# Nanobody replacements against a GIY-YIG nuclease family protein

The target is a GIY-YIG nuclease family protein from Gammaproteobacteria: MSDEWHLYVLHCADGRLYAGISTDPQRRLGEHAAGGQRAAKALRGKGPFAVVFTQLIGSRAEAQRAEYRFKQLTRPQKNKVIDQACFNWLDDA

Starting nanobody, numbered sequentially along the chain: DVQLVESGGGSVQAGGSLRLSCAASGKVQFVILYGWFRQAPGKEREGVAAGRSYRDKTYYADSVKGRFTVSLDNAENTVYLQMNSLKPEDTALYYCAATTESSPERLAPRSYQYWGQGTQVTVSS

Structure prediction before any mutation:
């Protein structure tokens, strides 16, 4: 439904983190791993991937905002979110 | 879609050590956290330890800190629980579990969707 969007984070083979949004993160990871036209261009050749974080956010617009804010975090801040298994995306940094 | 098979259980004297193994297969790339749980007769299943390969993060129940160590072998998709200084109260059926769930509570059984059949650990005085 419209309020079932998740933020998800992948750990790539080169050590980088990739953040995205989806209503079905497991399906989306499968698309990235397959490498076809449905895969994000930034992830081509970067597999294998592992999911290191997911969080249900809500609407697509809310999830887009959460994704944007997560991408603005430094790597140590991203690691803290992953370690705590909770992203307070509505809070001012 | 994640299968977990535990091994390594057995009987040991108090003060001894055992190493449990958990072979994971299937859609392991979706697993956010692996956990070890135990259940003694007449008691609720309780979280013992949990771990993830990303940055080798581990978590422990207070009752086992300093005695148990969880580790992961990503190449073999195998999770280990090294149990040292075992006590009779550690006697239980030990389960390996995995979660793909958003924001899991690390040591809460309800946060885990995939479970092994368990391996018995018996510690005699």
């Amino acid at each position: 439904m419209s309020d079932e969007w998740h933020l998800y984070v992948l750990h790539c083979a080169d050590g980088r983190l990739y953040a995205g949004i989806s209503t079905d993160p497991q399906r989306r990871l499968g698309e990235h791993a397959a490498g076809g036209q449905r895969a994000a261009k930034a992830l081509r050749g970067k597999g294998p991937f592992a999911v290191v974080f997911t969080q249900l956010i809500g609407s697509r617009a809310e999830a887009q905002r959460a994704e944007y804010r997560f991408k603005q975090l430094t790597r140590p801040q991203k690691n803290k979110v992953i370690d705590q298994a909770c992203f307070n995306w509505l809070d001012d940094a | 879609d994640v299968q977990l098979v535990e091994s390594g259980g057995g009987s040991v004297q108090a003060g001894g050590s055992l190493r449990l193994s958990c072979a994971a297969s299937g859609k392991v790339q979706f697993v956010i956290l692996y956990g070890w749980f135990r259940q003694a007769p007449g008691k609720e299943r309780e979280g013992v330890a949990a771990g993830r390969s990303y940055r080798d993060k581990t978590y422990y129940a207070d009752s086992v800190k300093g005695r148990f160590t969880v580790s992961l072998d990503n190449a073999e998709n195998t999770v280990y629980l090294q149990m040292n200084s075992l006590k009779p109260e550690d006697t239980a059926l030990y389960y390996c579990a995995a979660t793909t769930e958003s924001s899991p509570e690390r040591l809460a059984p309800r946060s885990y969707q995939y479970w092994g059949q368990g391996t018995q650990v018996t510690v005699s005085s």

All structures and outcomes here are computational predictions, not measurements.

## Q29V + Y54L + R55E

This mutant is predicted to bind worse than the starting design, which remains the incumbent. The replacements remove a CDR1 amide and a CDR2 aromatic ring and reverse a charge. Neither design is placed reliably on the target, so contacts cannot explain the loss.

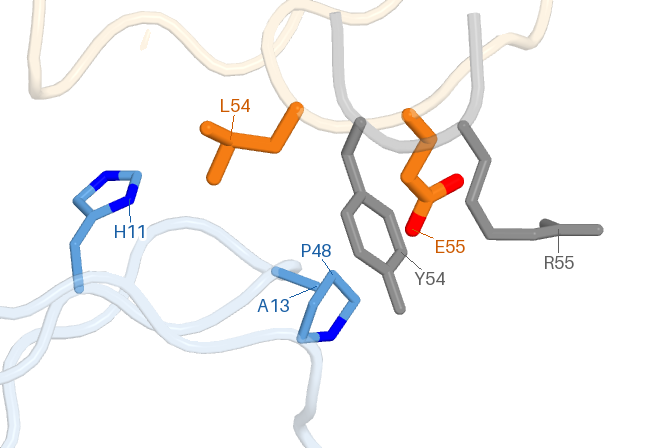
Y54L and R55E near target H11, A13 and P48, with the old binder overlaid on the new pose (old side chains gray, new orange, target blue). These views use one predicted model apiece and draw its polar contacts as dashes; a bond that most other predictions lack is treated as absent in the text.

## F30V + S103D

The pair comes out behind in the prediction and is dropped. It shrinks a hydrophobic CDR1 side chain and adds an acid to CDR3, but the binding mode remains too uncertain to interpret.

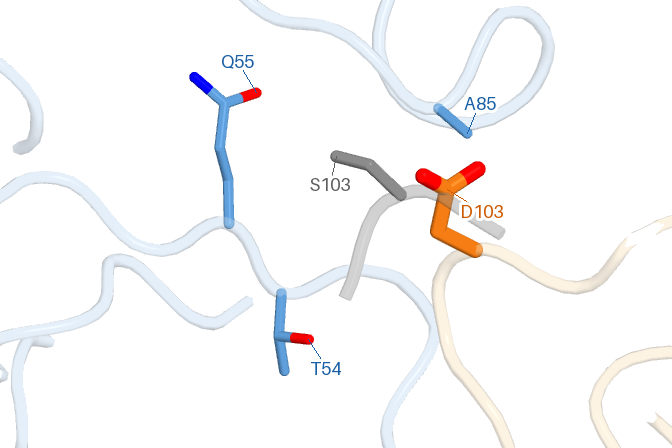
S103D with target T54, Q55 and A85.

## F30I + I32M + S103N

This mutant is inferior by the score, leaving the incumbent in place. Reshaping two hydrophobic CDR1 residues and adding a CDR3 amide again yields no dependable contacts.

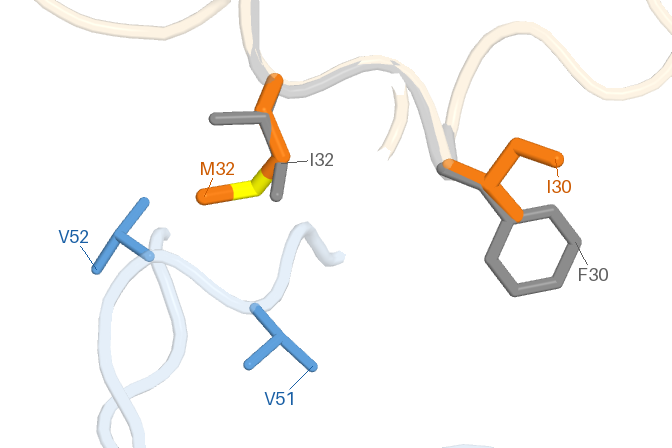
F30I and I32M near target V51 and V52, with the old binder overlaid on the new pose.

## Q29N + P104R

These replacements bring a large predicted gain, and the mutant becomes the incumbent. The nanobody now adopts a defined position. Its N29 forms a backbone-to-backbone hydrogen bond with target strand residue V51, while R104 in CDR3 hydrogen-bonds to the backbone of target Q84. Removing proline may also free the loop to fit, though neither replacement is tested alone.

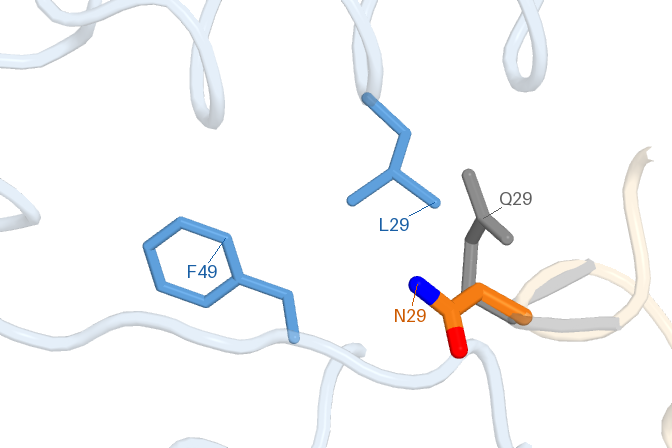
Q29N with target L29 and F49.

## N29Q + K57R

The prediction is essentially unchanged, and the incumbent stays. Binder Q29 keeps the backbone bond to target V51, and R57 in CDR2 keeps lysine's salt bridge to target D83. Restoring glutamine with no evident cost suggests that P104R matters more in the preceding gain, although K57R confounds the comparison.

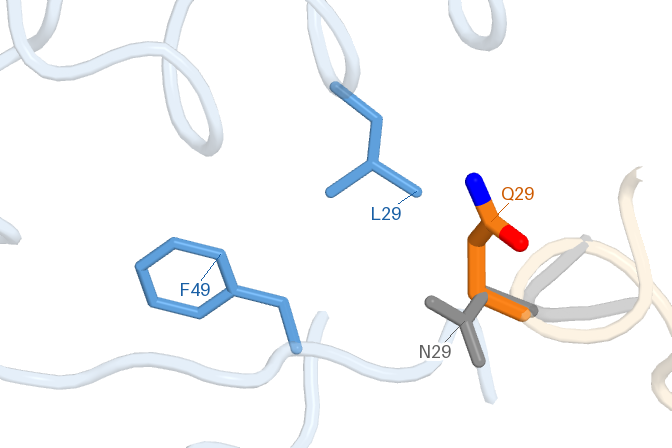
N29Q with target L29 and F49.

## V31M + R55L

The mutant is expected to be a far weaker binder and is discarded. In the incumbent, V31 only grazes target V51, whereas R55 rests against target N79 and forms a salt bridge with D83 on the same helix. The mutant has no reliable placement, perhaps because leucine cannot pair with the acid or because methionine crowds the strand.

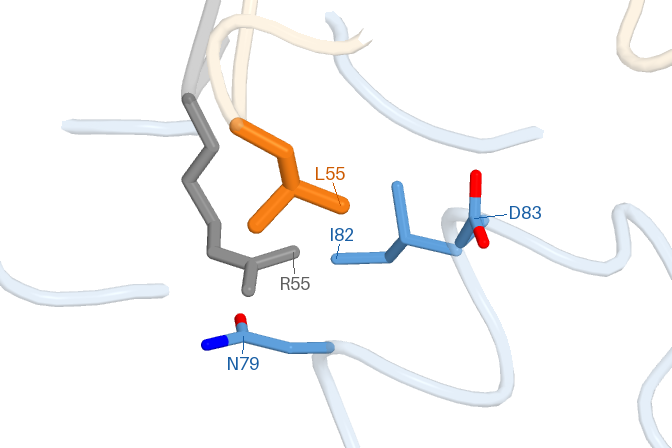
R55L with target N79, I82 and D83.

## F30L + S53T

This pair comes out ahead in the prediction and is carried forward. Binder L30 lies against target helix residues Q26 and L29, as phenylalanine does, while position 53 in CDR2 makes no lasting contact in either form. The contacts therefore leave the gain unexplained. Leucine may fit the helix better, or threonine may steady its own loop.

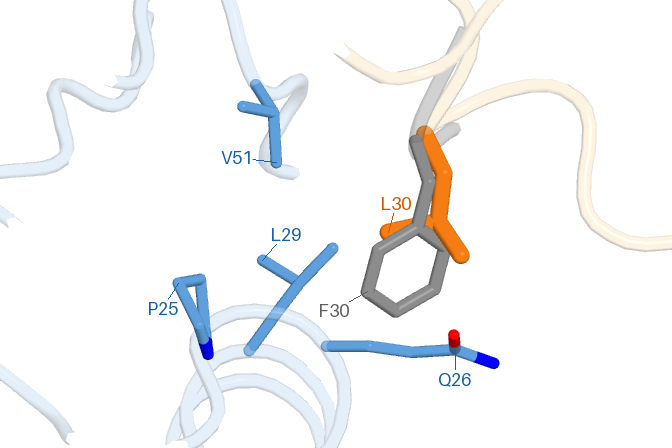
F30L with target P25, Q26, L29 and V51.

## L30I + S102V

A large predicted loss leaves the incumbent unchanged. Binder I30 still touches target Q26 but loses target L29. In CDR3, S102 hydrogen-bonds with target T54, whereas V102 only packs against target F53, T54 and A85. Binder R104 also loses contact with target A85. Added hydrophobic contact seems a poor substitute for the hydrogen bonds, though isoleucine's different branching may share the blame.

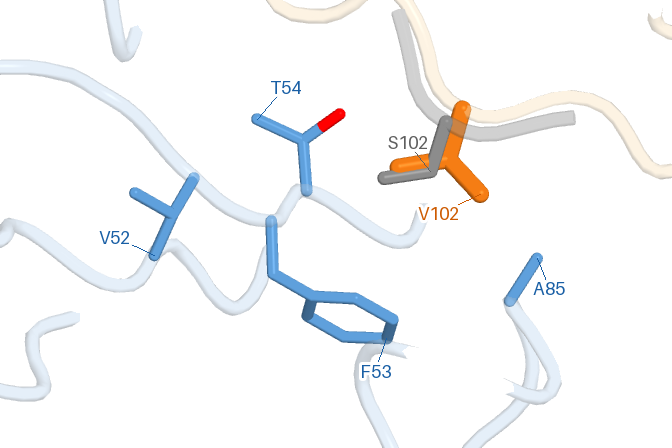
S102V with target V52, F53, T54 and A85.

## N29R + L30P + R55F

This mutant is far inferior by the score and is not kept. In the incumbent, N29 bonds to the target backbone at F49 and V51, L30 meets target Q26 and L29, and R55 pairs with target D83. The mutant no longer docks convincingly. Proline could distort the CDR1 backbone beside a bulkier arginine, while phenylalanine cannot form the salt bridge.

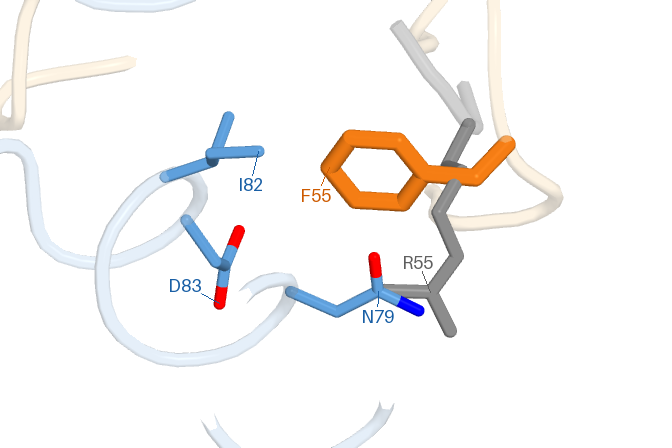
R55F with target N79, I82 and D83.

## I32E + S102E

Predicted binding is far worse, so the incumbent stands. Binder I32 covers target V51, V52 and F53, and binder S102 bonds to T54 further along that strand. With two glutamates, the placement becomes uncertain, plausibly because burying charges against this largely hydrophobic stretch is costly.

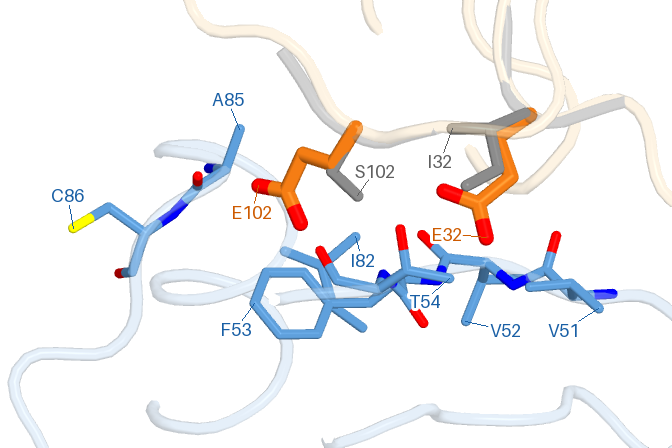
I32E and S102E, overlaid on the earlier pose, with target V51, V52, F53 and T54.

## L30H + T53V + Y59R

The mutant falls far behind in the prediction and is dropped. Binder H30 still meets target Q26 and L29, V53 makes no stable contact, and R59 loses tyrosine's faint touch on target D83. Elsewhere, binder R52 and R106 lose hydrogen bonds to the backbones of target I82 and D83, respectively. The CDR2 replacements may disturb these arginines, and polar histidine may suit the target's leucine poorly.

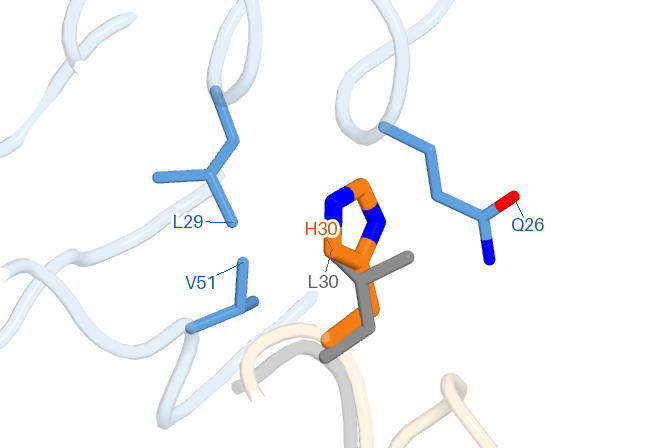
L30H with target Q26, L29 and V51.

## K27T + Y54N + K57N

The result is a large predicted loss, and the incumbent is retained. Binder K27 has no persistent contact, and K57 here only brushes target D83. Binder Y54, however, nestles among target H11, L17, V52, N79 and I82 and hydrogen-bonds to target R75 and N79. Asparagine is too small to fill that space, making Y54N the likeliest, though unproven, reason that the mutant finds no clear position.

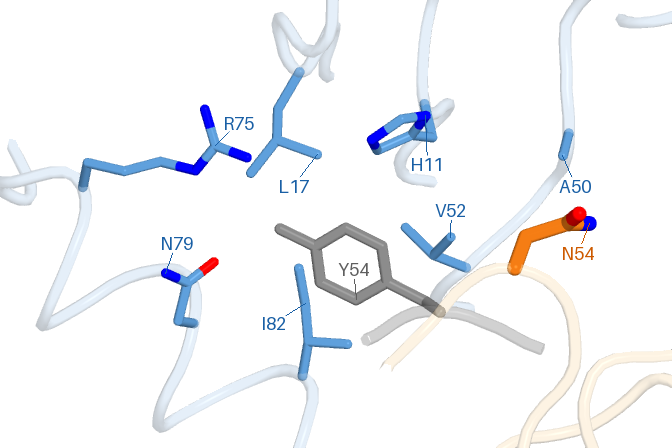
Y54N with target H11, L17, V52, R75, N79 and I82.

## L33I + E101T + P109V

This mutant is superior by the score and becomes the incumbent. Binder positions 33 and 109 form no consistent target contact before or after, and position 101 only skims target T54 in both. Binder R55 even loses its salt bridge to target D83, and binder R104 its packing on target A85. The contacts do not account for the gain, which might reflect altered loop shape.

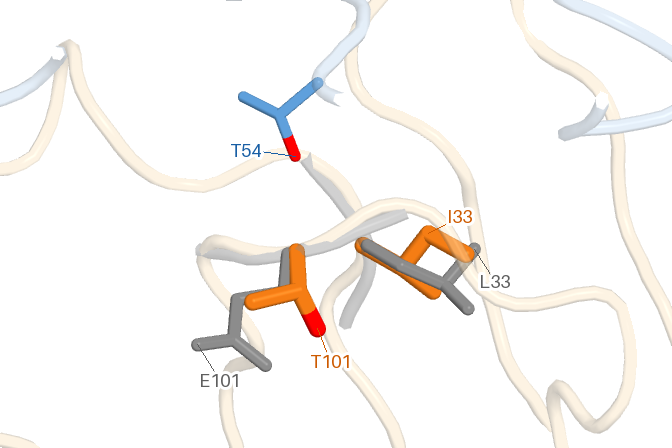
E101T and L33I with target T54.

## R55S + S102Q

A far weaker binder is expected, and neither replacement is kept. The incumbent's R55 leans on target N79, while its S102 fits against target F53 and A85 and bonds to target T54. The mutant's orientation is unresolved. Serine may be too short to reach the helix, and glutamine too long to sit beside the strand.

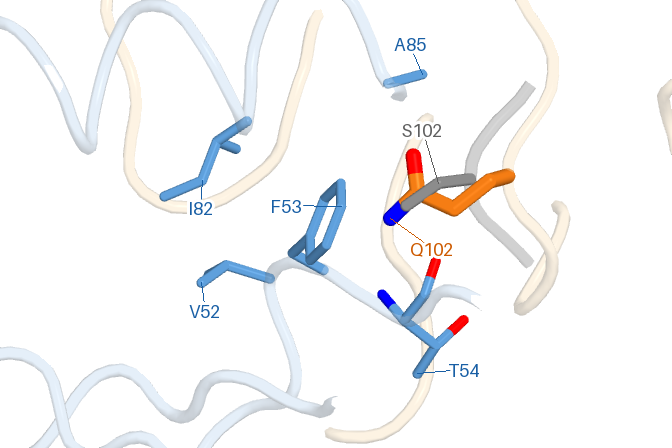
S102Q with target F53, T54 and A85.

## S102L + S103W + R106I

This mutant is predicted to bind far worse and is set aside. The replacements affect binder S102, bonded to target T54; binder S103, in slight contact with target A85; and binder R106, bonded to the backbone of target D83. No trustworthy complex emerges, possibly because the hydrophobic side chains crowd the interface while removing hydrogen-bond donors.

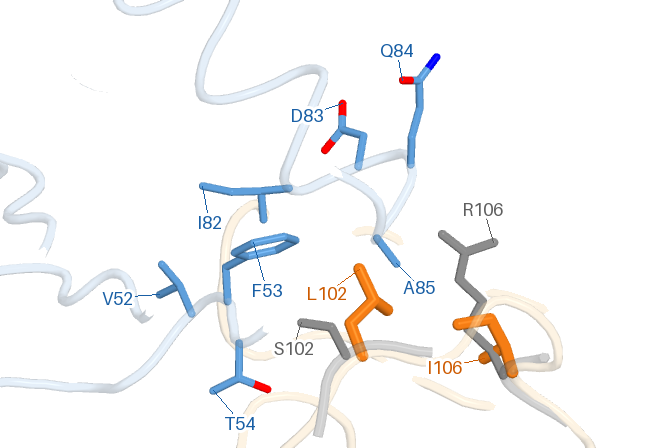
S102L and R106I, overlaid on the earlier pose, with target F53, T54, D83 and A85.

## L30D + Y114D

The pair gives a predicted loss, and the incumbent holds. Binder D30 keeps target Q26 but loses target L29, consistent with a carboxylate being a poor partner for leucine. Position 114 in CDR3 has no sustained target contact in either form. A new backbone hydrogen bond from binder T100 to target Q26 evidently does not compensate.

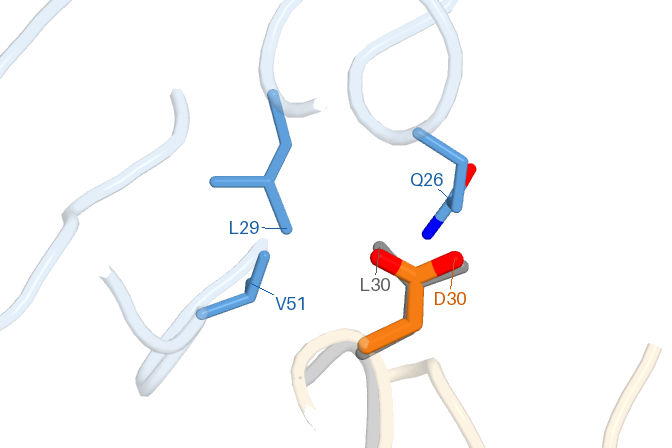
L30D with target Q26, L29 and V51.

## Q29N + F30L + L33I + S53T + E101T + P104R + P109V

The best design carries these replacements, has a confidently modelled interface, and is predicted to bind far better than the start: DVQLVESGGGSVQAGGSLRLSCAASGKVNLVIIYGWFRQAPGKEREGVAAGRTYRDKTYYADSVKGRFTVSLDNAENTVYLQMNSLKPEDTALYYCAATTTSSRERLAVRSYQYWGQGTQVTVSS

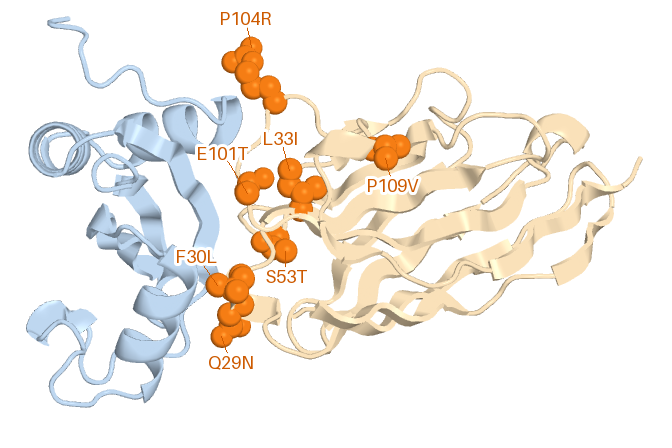
The final complex, with the target pale blue, the binder pale orange and side chains that differ from the start as orange spheres.

The predictions favor a binder that follows the target's F49–T54 stretch and grips the neighboring helices. Because replacements always come in groups, preferences at single positions are inferences.

In CDR1, they favor asparagine or glutamine at 29, with its backbone bonded to target V51. Leucine at 30 spans target Q26 and L29, and hydrophobic I32 covers target V51–F53.

In CDR2, they favor Y54, which combines broad aromatic packing with hydrogen bonds to target R75 and N79. Long basic residues flank it: binder R52 and K57 form salt bridges with target D83, and binder R55 lies against target N79. Arginine also appears acceptable at 57.

In CDR3, they favor small, polar S102 bonded to target T54, R106 bonded to the backbone of target D83, and probably arginine over proline at 104.

The predictions disfavor mutants that enlarge binder S102, replace its Y54 or R55, put an acid at 30 or 32, or put proline, histidine or a β-branched residue at 30.